# Reshaping a nanobody against a YjbQ family protein

The starting design is a 125-residue nanobody that sits against its target, a YjbQ family protein, mainly through CDR3, with help from CDR2.

Target sequence: MSRVGYGRSRRRRRSGSGYNTRVQETLRVRTRKKYEVLDLTREVAAVVGRARVGEGLCTVFVRHATAAIVINENADAGVRADIVAALDKLFPEGVWEHDRVDDNGAAHLKAAFLGPSESVPVRDGRLALGTWQGIALVECDGPREREVLVDVRA

Starting nanobody: QVQLQESGGGLVQAGGSLRLSCAASGRTLDSYVMGWFRQAPGKEREFVAAIKWRNGNTKYVDSVKGRFTISRDNSKNTVYLEMNSLKPEDTAVYYCGARDRSSGYPLYPEFYDYWGQGTQVTVSS

Structure prediction before any mutation:
Amino acid sequence: MSRVGYGRSRRRRRSGSGYNTRVQETLRVRTRKKYEVLDLTREVAAVVGRARVGEGLCTVFVRHATAAIVINENADAGVRADIVAALDKLFPEGVWEHDRVDDNGAAHLKAAFLGPSESVPVRDGRLALGTWQGIALVECDGPREREVLVDVRA
Amino acid sequence: QVQLQESGGGLVQAGGSLRLSCAASGRTLDSYVMGWFRQAPGKEREFVAAIKWRNGNTKYVDSVKGRFTISRDNSKNTVYLEMNSLKPEDTAVYYCGARDRSSGYPLYPEFYDYWGQGTQVTVSS
């Protein structure tokens, strides 16, 4: 036994083949509204495809305090509208301590409660999303240019 | 390995109806999502409708909701698109696509593994 965990059912590992241990790319996304839900599934899937990671994990992280990443049924306009409406109901404008600093306290809370990242398994070189799942950026304080890091690891 | 053949396209006046068929061969479709896409000249291929074979769950683009119905017939290994209340903007080549459900998101053509050759639908005003 010269290799831990190689499993005899697998053929010998092929060196130099078409996959990597880790790839990171930054997506630059321009939002056009104060609040919006933007589908990034196509862009993230393209990064995963270029990464040539067969089995692994894809993490999507927005590098901003007032935007968030969610995985949901982004293709449904109703779901997108409901996300915005629910956040508005939970976090009304103008009543937060941070408003005294930047007048955007609601944006910070919306983003904090949704979270800045999501992770998706990679299987057979593809995102292992369910049939109706997509990856979305939720803009909570736009319009702005947002940086979204896509990190794909074996 | 999965072969798809569309049929049922043609010329129809606005307000009319057509039924498209997509016959599949090669493998059972139990793990597949079947989709209809359309492409007008000079435009990208766009999503119309999808059905998850195993449970019959469907998704439609908003512009066709209430007018189009996707369905399947397991005994014939065939997917249908019933198109009612047709409008000139529905004019396109309609393509049937198939993909393994492990691929996820059904709205984009690059996630589909197999395609038919397409059938033309023309809606005259």

Numbering runs sequentially along each chain, not by an antibody scheme. Every structure and binding outcome here comes from computation, not experiment.

In CDR3, Y105 and Y108 hydrogen-bond to D39 on a target strand. E110 forms a salt bridge with R42 of a target helix, and F111 rests against T41 and A45 of that helix. S103 and D113 engage R126 in a target loop, while P106 and L107 cover the target's T131, W132 and A75. From CDR2, A50 and K59 meet target W132, and K59 pairs with target E73.

Each candidate changes the nanobody and is compared with the running best, initially this design.

## K59→V/G104→Q/D113→K

What do K59→V/G104→Q/D113→K do together? Computed binding goes down, and the candidate cannot be placed reliably. Valine cannot keep K59's salt bridge with target E73, and lysine at 113 puts a positive charge where aspartate paired with target R126. Glutamine also adds bulk beside target residues 129–131. Any of these could contribute.

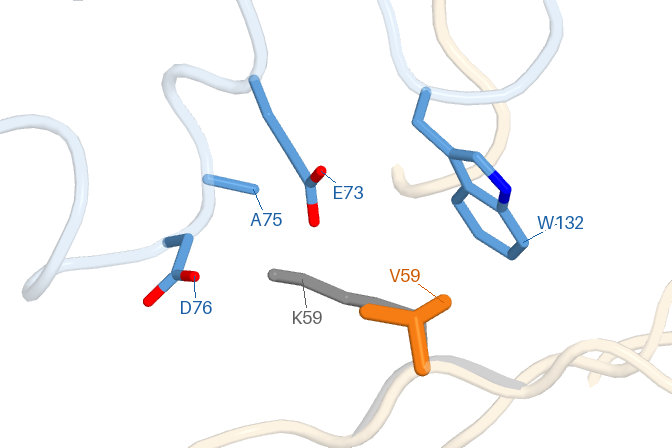
K59→V laid onto the earlier design's pose near target E73, A75, D76 and W132, with the old side chain gray, the new one orange and target residues blue. Here and below, any dashes link polar atoms that lie close in one sampled model; a bond that most other predictions lack is treated as absent in the text.

## G104→H

How does G104→H fare by itself? Predicted binding is weaker, with no dependable pose. This CDR3 glycine only grazes target L129, G130 and T131. A ring may not fit so close to that loop, or CDR3 may need glycine's backbone freedom.

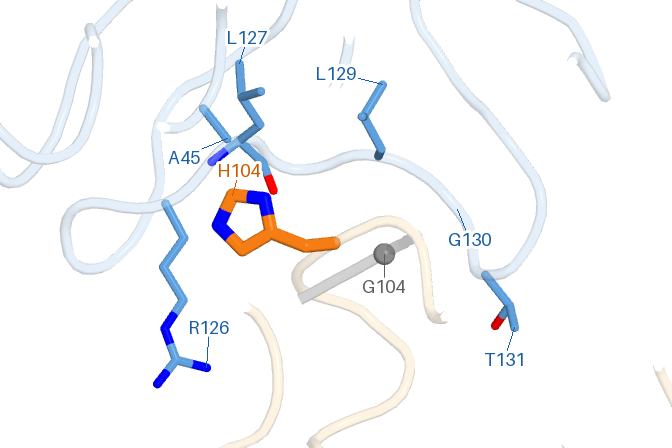
G104→H with target R126, L127, L129, G130 and T131.

## R101→F

What follows from R101→F in CDR3? Computed binding drops, and the nanobody's position becomes uncertain. R101 only brushes target L129 and T131, so its contacts do not explain the loss.

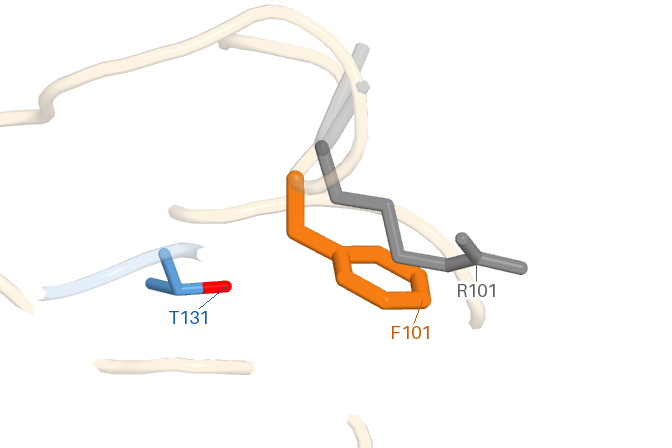
R101→F beside target T131.

## S103→V/Y105→L/Y108→W

How does the nanobody respond to S103→V/Y105→L/Y108→W? Predicted binding weakens, and no trustworthy pose emerges. The changes remove the hydroxyls with which S103 bonds to target R126 and both tyrosines bond to target D39. This candidate cannot separate their effects.

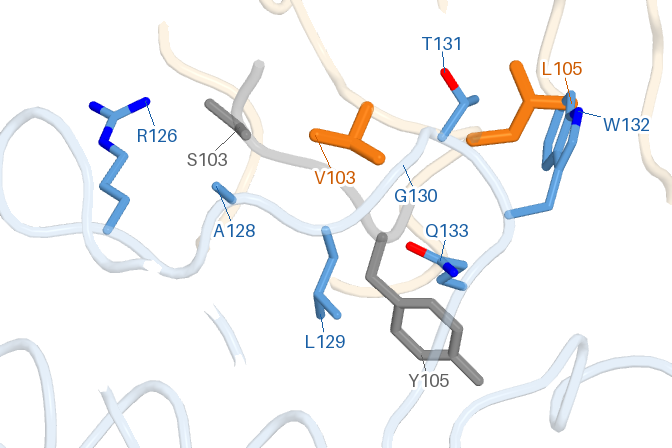
Y105→L and S103→V laid onto the earlier design's pose, with target R126 and residues 128–133.

## S102→N

Does S102→N make a difference? Computed binding stays about level, and the running best stands. Serine and asparagine both just skim target L127, A128 and L129, so this CDR3 position appears to accept either small polar residue.

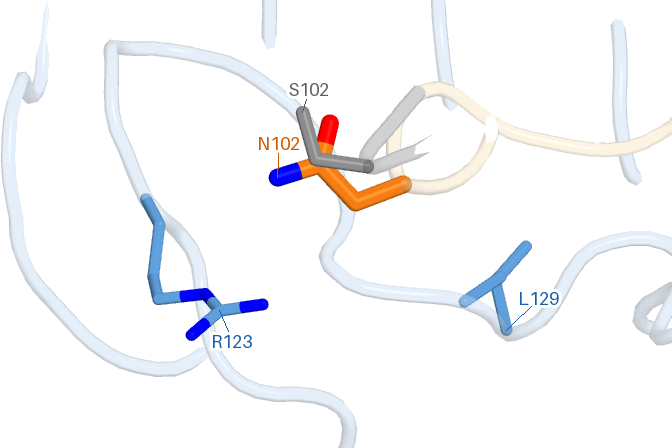
S102→N near target R123 and L129.

## F111→M

Where does F111→M leave the design? Computed binding goes down, with no reliable placement. F111 lies against T41 and A45 of the target helix. Methionine is also hydrophobic, but its flexible chain may cover that surface less well than a flat, rigid ring.

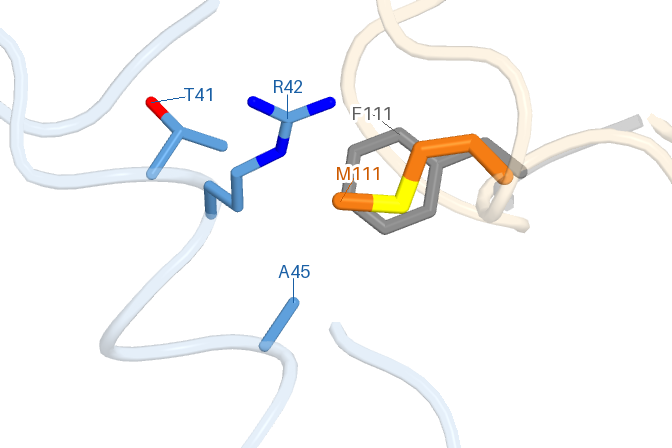
F111→M with target T41, R42 and A45.

## Y105→L

What happens with Y105→L alone? Predicted binding is essentially unchanged, and the change is not kept. Leucine gives up tyrosine's hydrogen bonds to target D39 and the A75 backbone, along with its packing against D39 and T41. It still contacts target A75, W132, Q133 and G134, which suggests that filling this space is enough in this design.

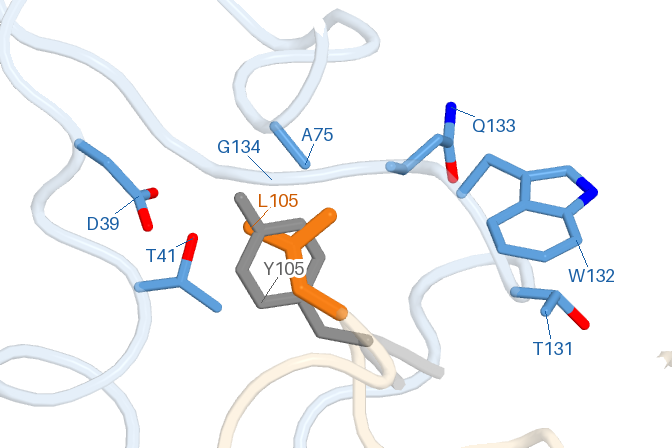
Y105→L among target D39, T41, A75 and residues 131–134.

## Y108→W

And Y108→W alone? Predicted binding is weaker, and the pose is unresolved. Y108 hydrogen-bonds to target D39 while leaning on R42. Tryptophan is larger and has no hydroxyl, so either size or lost bonding could be responsible. This change may also account for the result of S103→V/Y105→L/Y108→W.

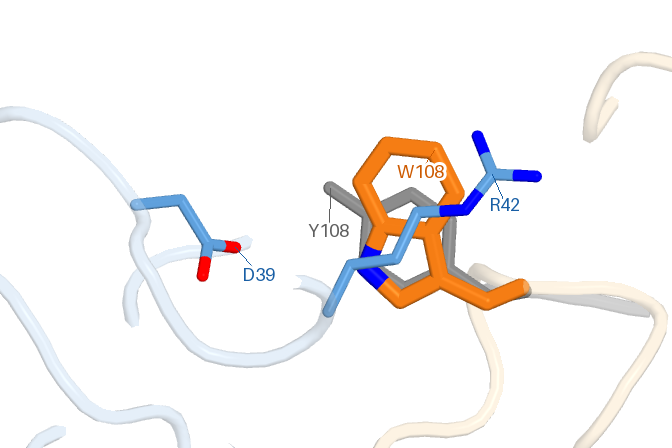
Y108→W beside target D39 and R42.

## P106→V

What is the effect of P106→V? Computed binding falls, leaving no convincing pose. P106 nestles against target T131 and W132. Valine is similar in size but does not restrain the backbone, so proline may be shaping CDR3 as well as touching the target.

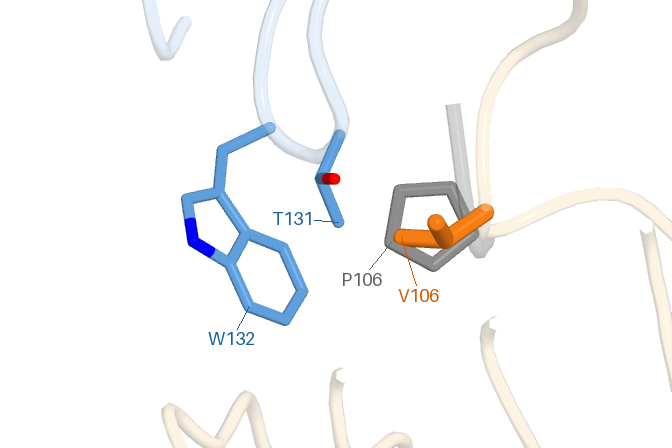
P106→V with target T131 and W132.

## K52→Q/S102→N/S103→F

What comes of K52→Q/S102→N/S103→F? Computed binding goes up, and all three changes enter the running best. In CDR2, Q52 settles against target T131, which lysine hardly reached. F103 loses serine's hydrogen bond to target R126 but keeps the packing, and an aromatic ring can pair well with arginine. N102 remains marginal. Since S102→N alone made little difference, the gain probably involves 52, 103 or both.

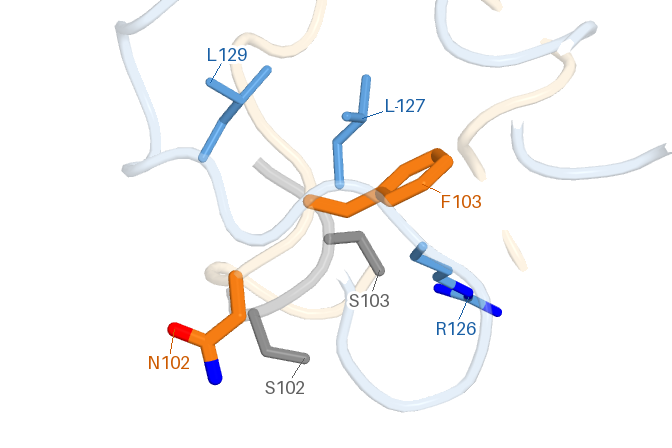
S103→F and S102→N with target R126, L127 and L129.

## N57→G/Y105→W/D113→Y

How do N57→G/Y105→W/D113→Y compare? Predicted binding is weaker, so the running best stays. Y113 hydrogen-bonds to target R126 and lies against it, but the salt bridge is gone. W105 reaches target T41 and N74 while losing contact with W132 and Q133. G57, like asparagine, scarcely meets target W132. New contacts from K59 to target E73 and from R99 to the target's T131 backbone evidently do not compensate, though no single change can be blamed.

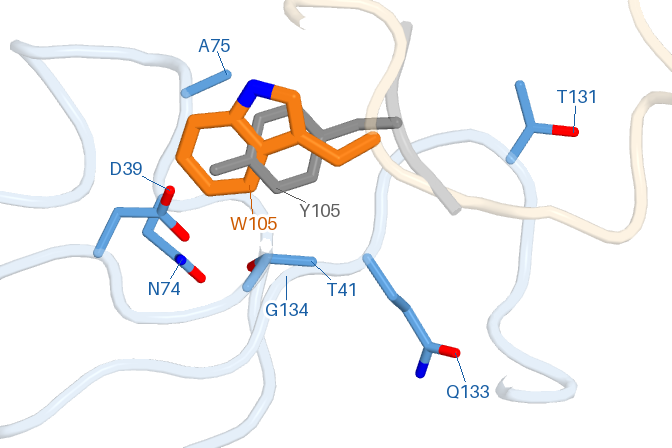
Y105→W among target D39, T41, N74, A75, T131, Q133 and G134.

## F103→A/L107→A/F111→Y

What do F103→A/L107→A/F111→Y bring? Computed binding drops sharply, and the nanobody has no settled position. The alanines strip away side chains that covered target R126 and A75, while tyrosine adds a hydroxyl to the ring lying on target T41 and A45. Lost packing is a plausible cause, but the effects are entangled.

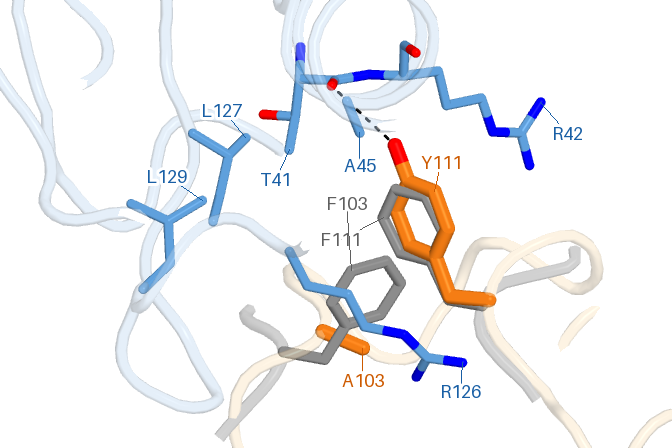
F111→Y and F103→A with target T41, R42, A45, R126, L127 and L129.

## N57→S

What does N57→S do in CDR2? Predicted binding is stronger, and this candidate becomes the running best. Asparagine made only glancing contact with target W132, whereas serine sits against it and forms a hydrogen bond. The shorter side chain seems to place its polar group at a better distance.

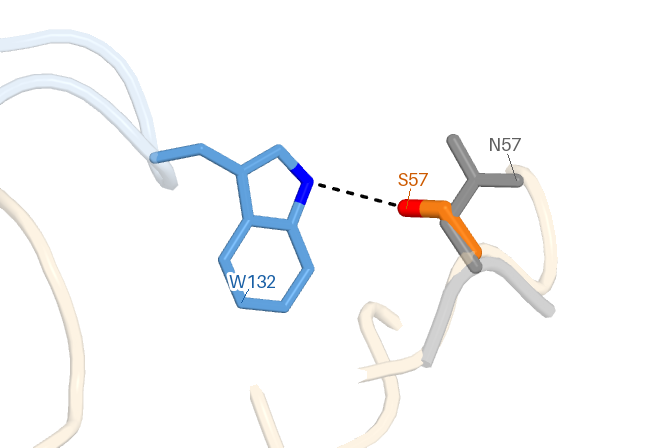
N57→S beside target W132.

## Y108→F/P109→L/F111→Y

How do Y108→F/P109→L/F111→Y turn out? Computed binding goes down steeply. F108 contacts target T41 and R42 but cannot hydrogen-bond to D39. L109 makes no lasting contact, where proline brushed target R42. Y111 keeps target A45 and leaves T41, gaining hydrogen bonds with R126 and the L127 backbone. The lost D39 bond, the shifted ring or a looser CDR3 could each matter.

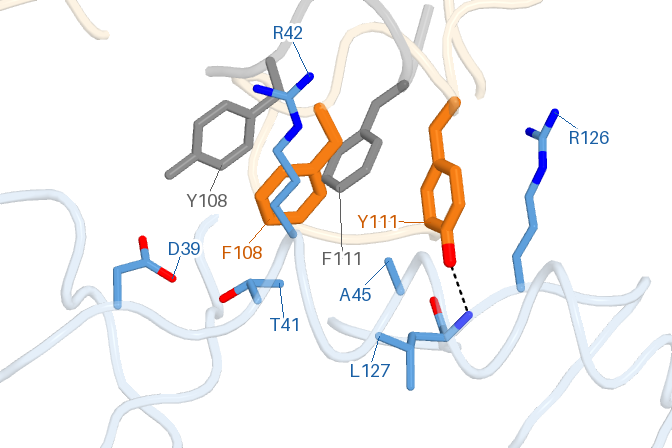
F111→Y and Y108→F with target D39, T41, R42, A45, R126 and L127.

## L107→Y

What results from L107→Y? Predicted binding is much stronger, and tyrosine is carried forward. Leucine touched only target A75, while the larger ring spans A75 and W132, probably filling that surface more completely.

The neighbors adjust too. A50 regains contact with target W132 as Y105 gives it up, and Y105 recovers its hydrogen bond to target D39. The gain comes even though F103 loses contacts with target A128 and L129, and R99 moves near the like-charged target R126.

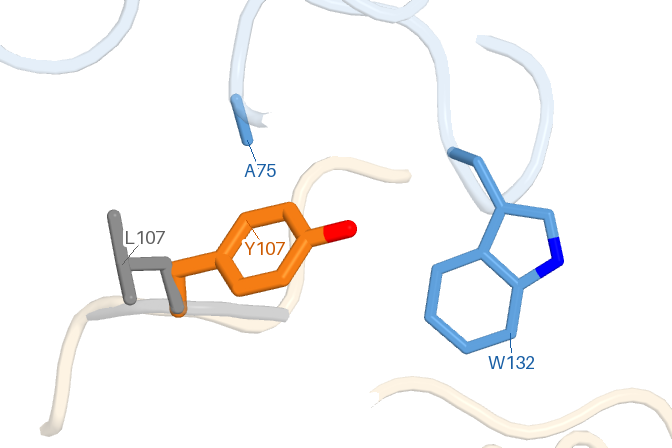
L107→Y with target A75 and W132.

## Y105→G

How does Y105→G play out? Computed binding goes down, and tyrosine stays. Glycine loses the hydrogen bond to target D39 and the packing across D39, T41, A75, Q133 and G134, only grazing T131 and Q133. F103 picks up a backbone hydrogen bond with target L129. Given leucine's earlier showing, the vacated space is the likelier problem.

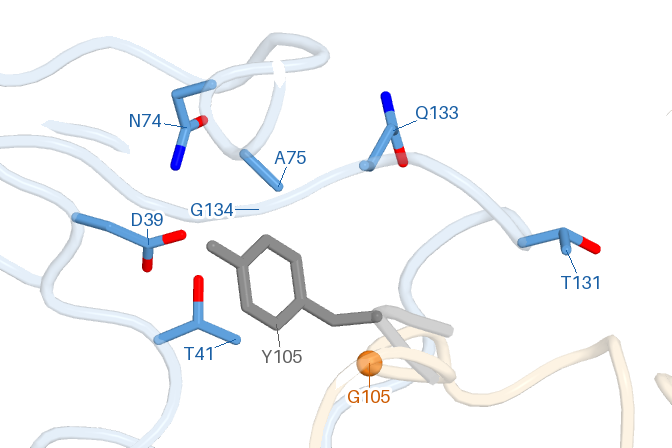
Y105→G among target D39, T41, N74, A75, T131, Q133 and G134.

## V33→A/T58→S/Y105→W

What is the result of V33→A/T58→S/Y105→W? Predicted binding is far weaker. Position 33 in CDR1 and position 58 in CDR2 remain on the fringes of target T131 and W132, respectively. W105 keeps tyrosine's packing partners but loses the hydrogen bonds to target D39 and the T131 backbone. Y108 also loses its bond to D39, while P106 gains contact with T131. Tryptophan may disturb this region, although it is never tested alone.

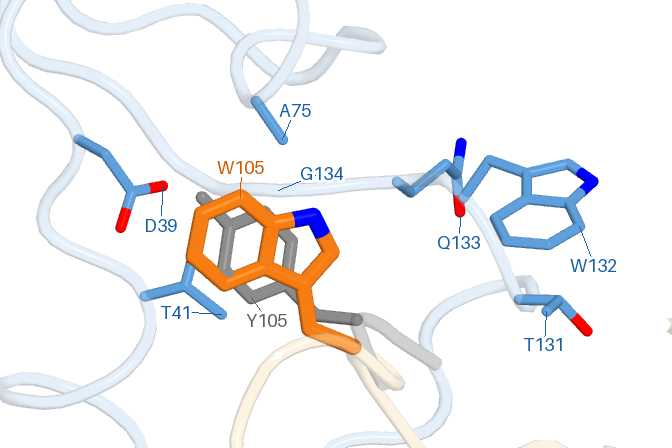
Y105→W with target D39, T41, A75 and residues 131–134.

## Q52→K/Y105→L/Y107→L

What happens under Q52→K/Y105→L/Y107→L? Computed binding falls a long way. K52 still rests on target T131. L105 loses target D39 and T41 but gains W132, while L107 retreats to A75 alone, and A50 also loses W132. New backbone bonds from N102 and F103 to target L129 do not rescue it. Undoing L107→Y probably explains much of the drop, as Y105→L was tolerated earlier, though in a different background.

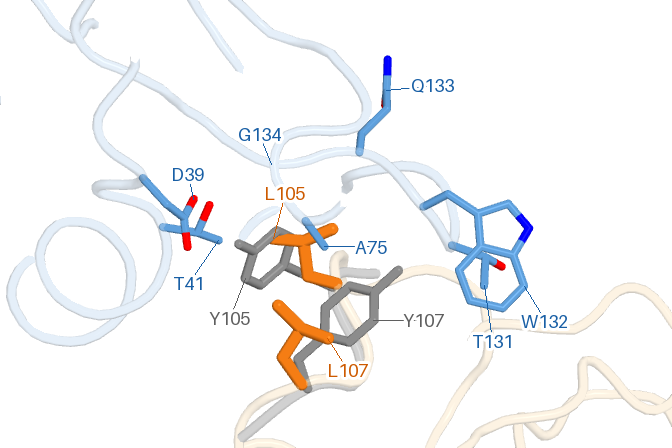
Y105→L and Y107→L with target D39, T41, A75 and residues 131–134.

## The overall best

The best design carries K52→Q/N57→S/S102→N/S103→F/L107→Y. Its predicted binding is far stronger than the start's, and its interface is modelled with confidence.

Final nanobody: QVQLQESGGGLVQAGGSLRLSCAASGRTLDSYVMGWFRQAPGKEREFVAAIQWRNGSTKYVDSVKGRFTISRDNSKNTVYLEMNSLKPEDTAVYYCGARDRNFGYPYYPEFYDYWGQGTQVTVSS

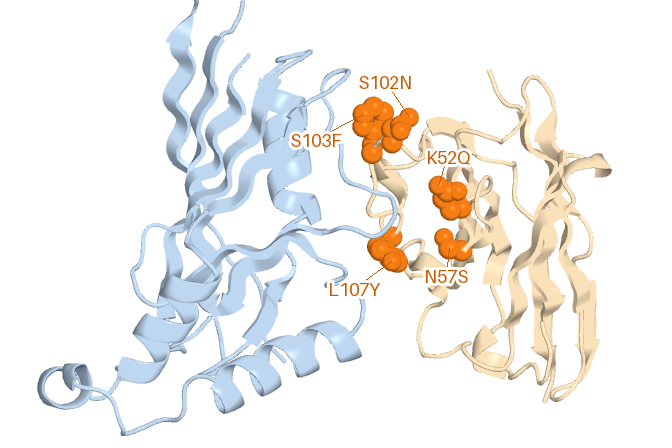
The whole final complex, with the target pale blue, the nanobody pale orange and the side chains that differ from the start as orange spheres.

## What this target wants from a binder

The predictions favor surrounding target W132. Tyrosine at nanobody position 107, spanning A75 and W132, gives the largest computed gain from a single change. Serine at 57 adds a hydrogen bond, and A50, K59 and P106 complete the enclosure.

Around target D39 and the helix, they favor tyrosine at 108, phenylalanine at 111 and a substantial side chain at 105. Tyrosine is retained at 105, although leucine matches it in the starting design.

The favored design also keeps salt bridges from K59 to target E73, E110 to target R42 and D113 to target R126, though none is tested alone. Q52 against target T131 and F103 against target R123 and R126 are supported only jointly, and position 102 accepts serine or asparagine.

The changes to avoid, each lowering computed binding by itself, are R101→F, G104→H, Y105→G, P106→V, Y108→W and F111→M. Y105→W, F111→Y and replacements of D113 appear only in combinations with weaker predicted binding, so they are suspect without being individually ruled out.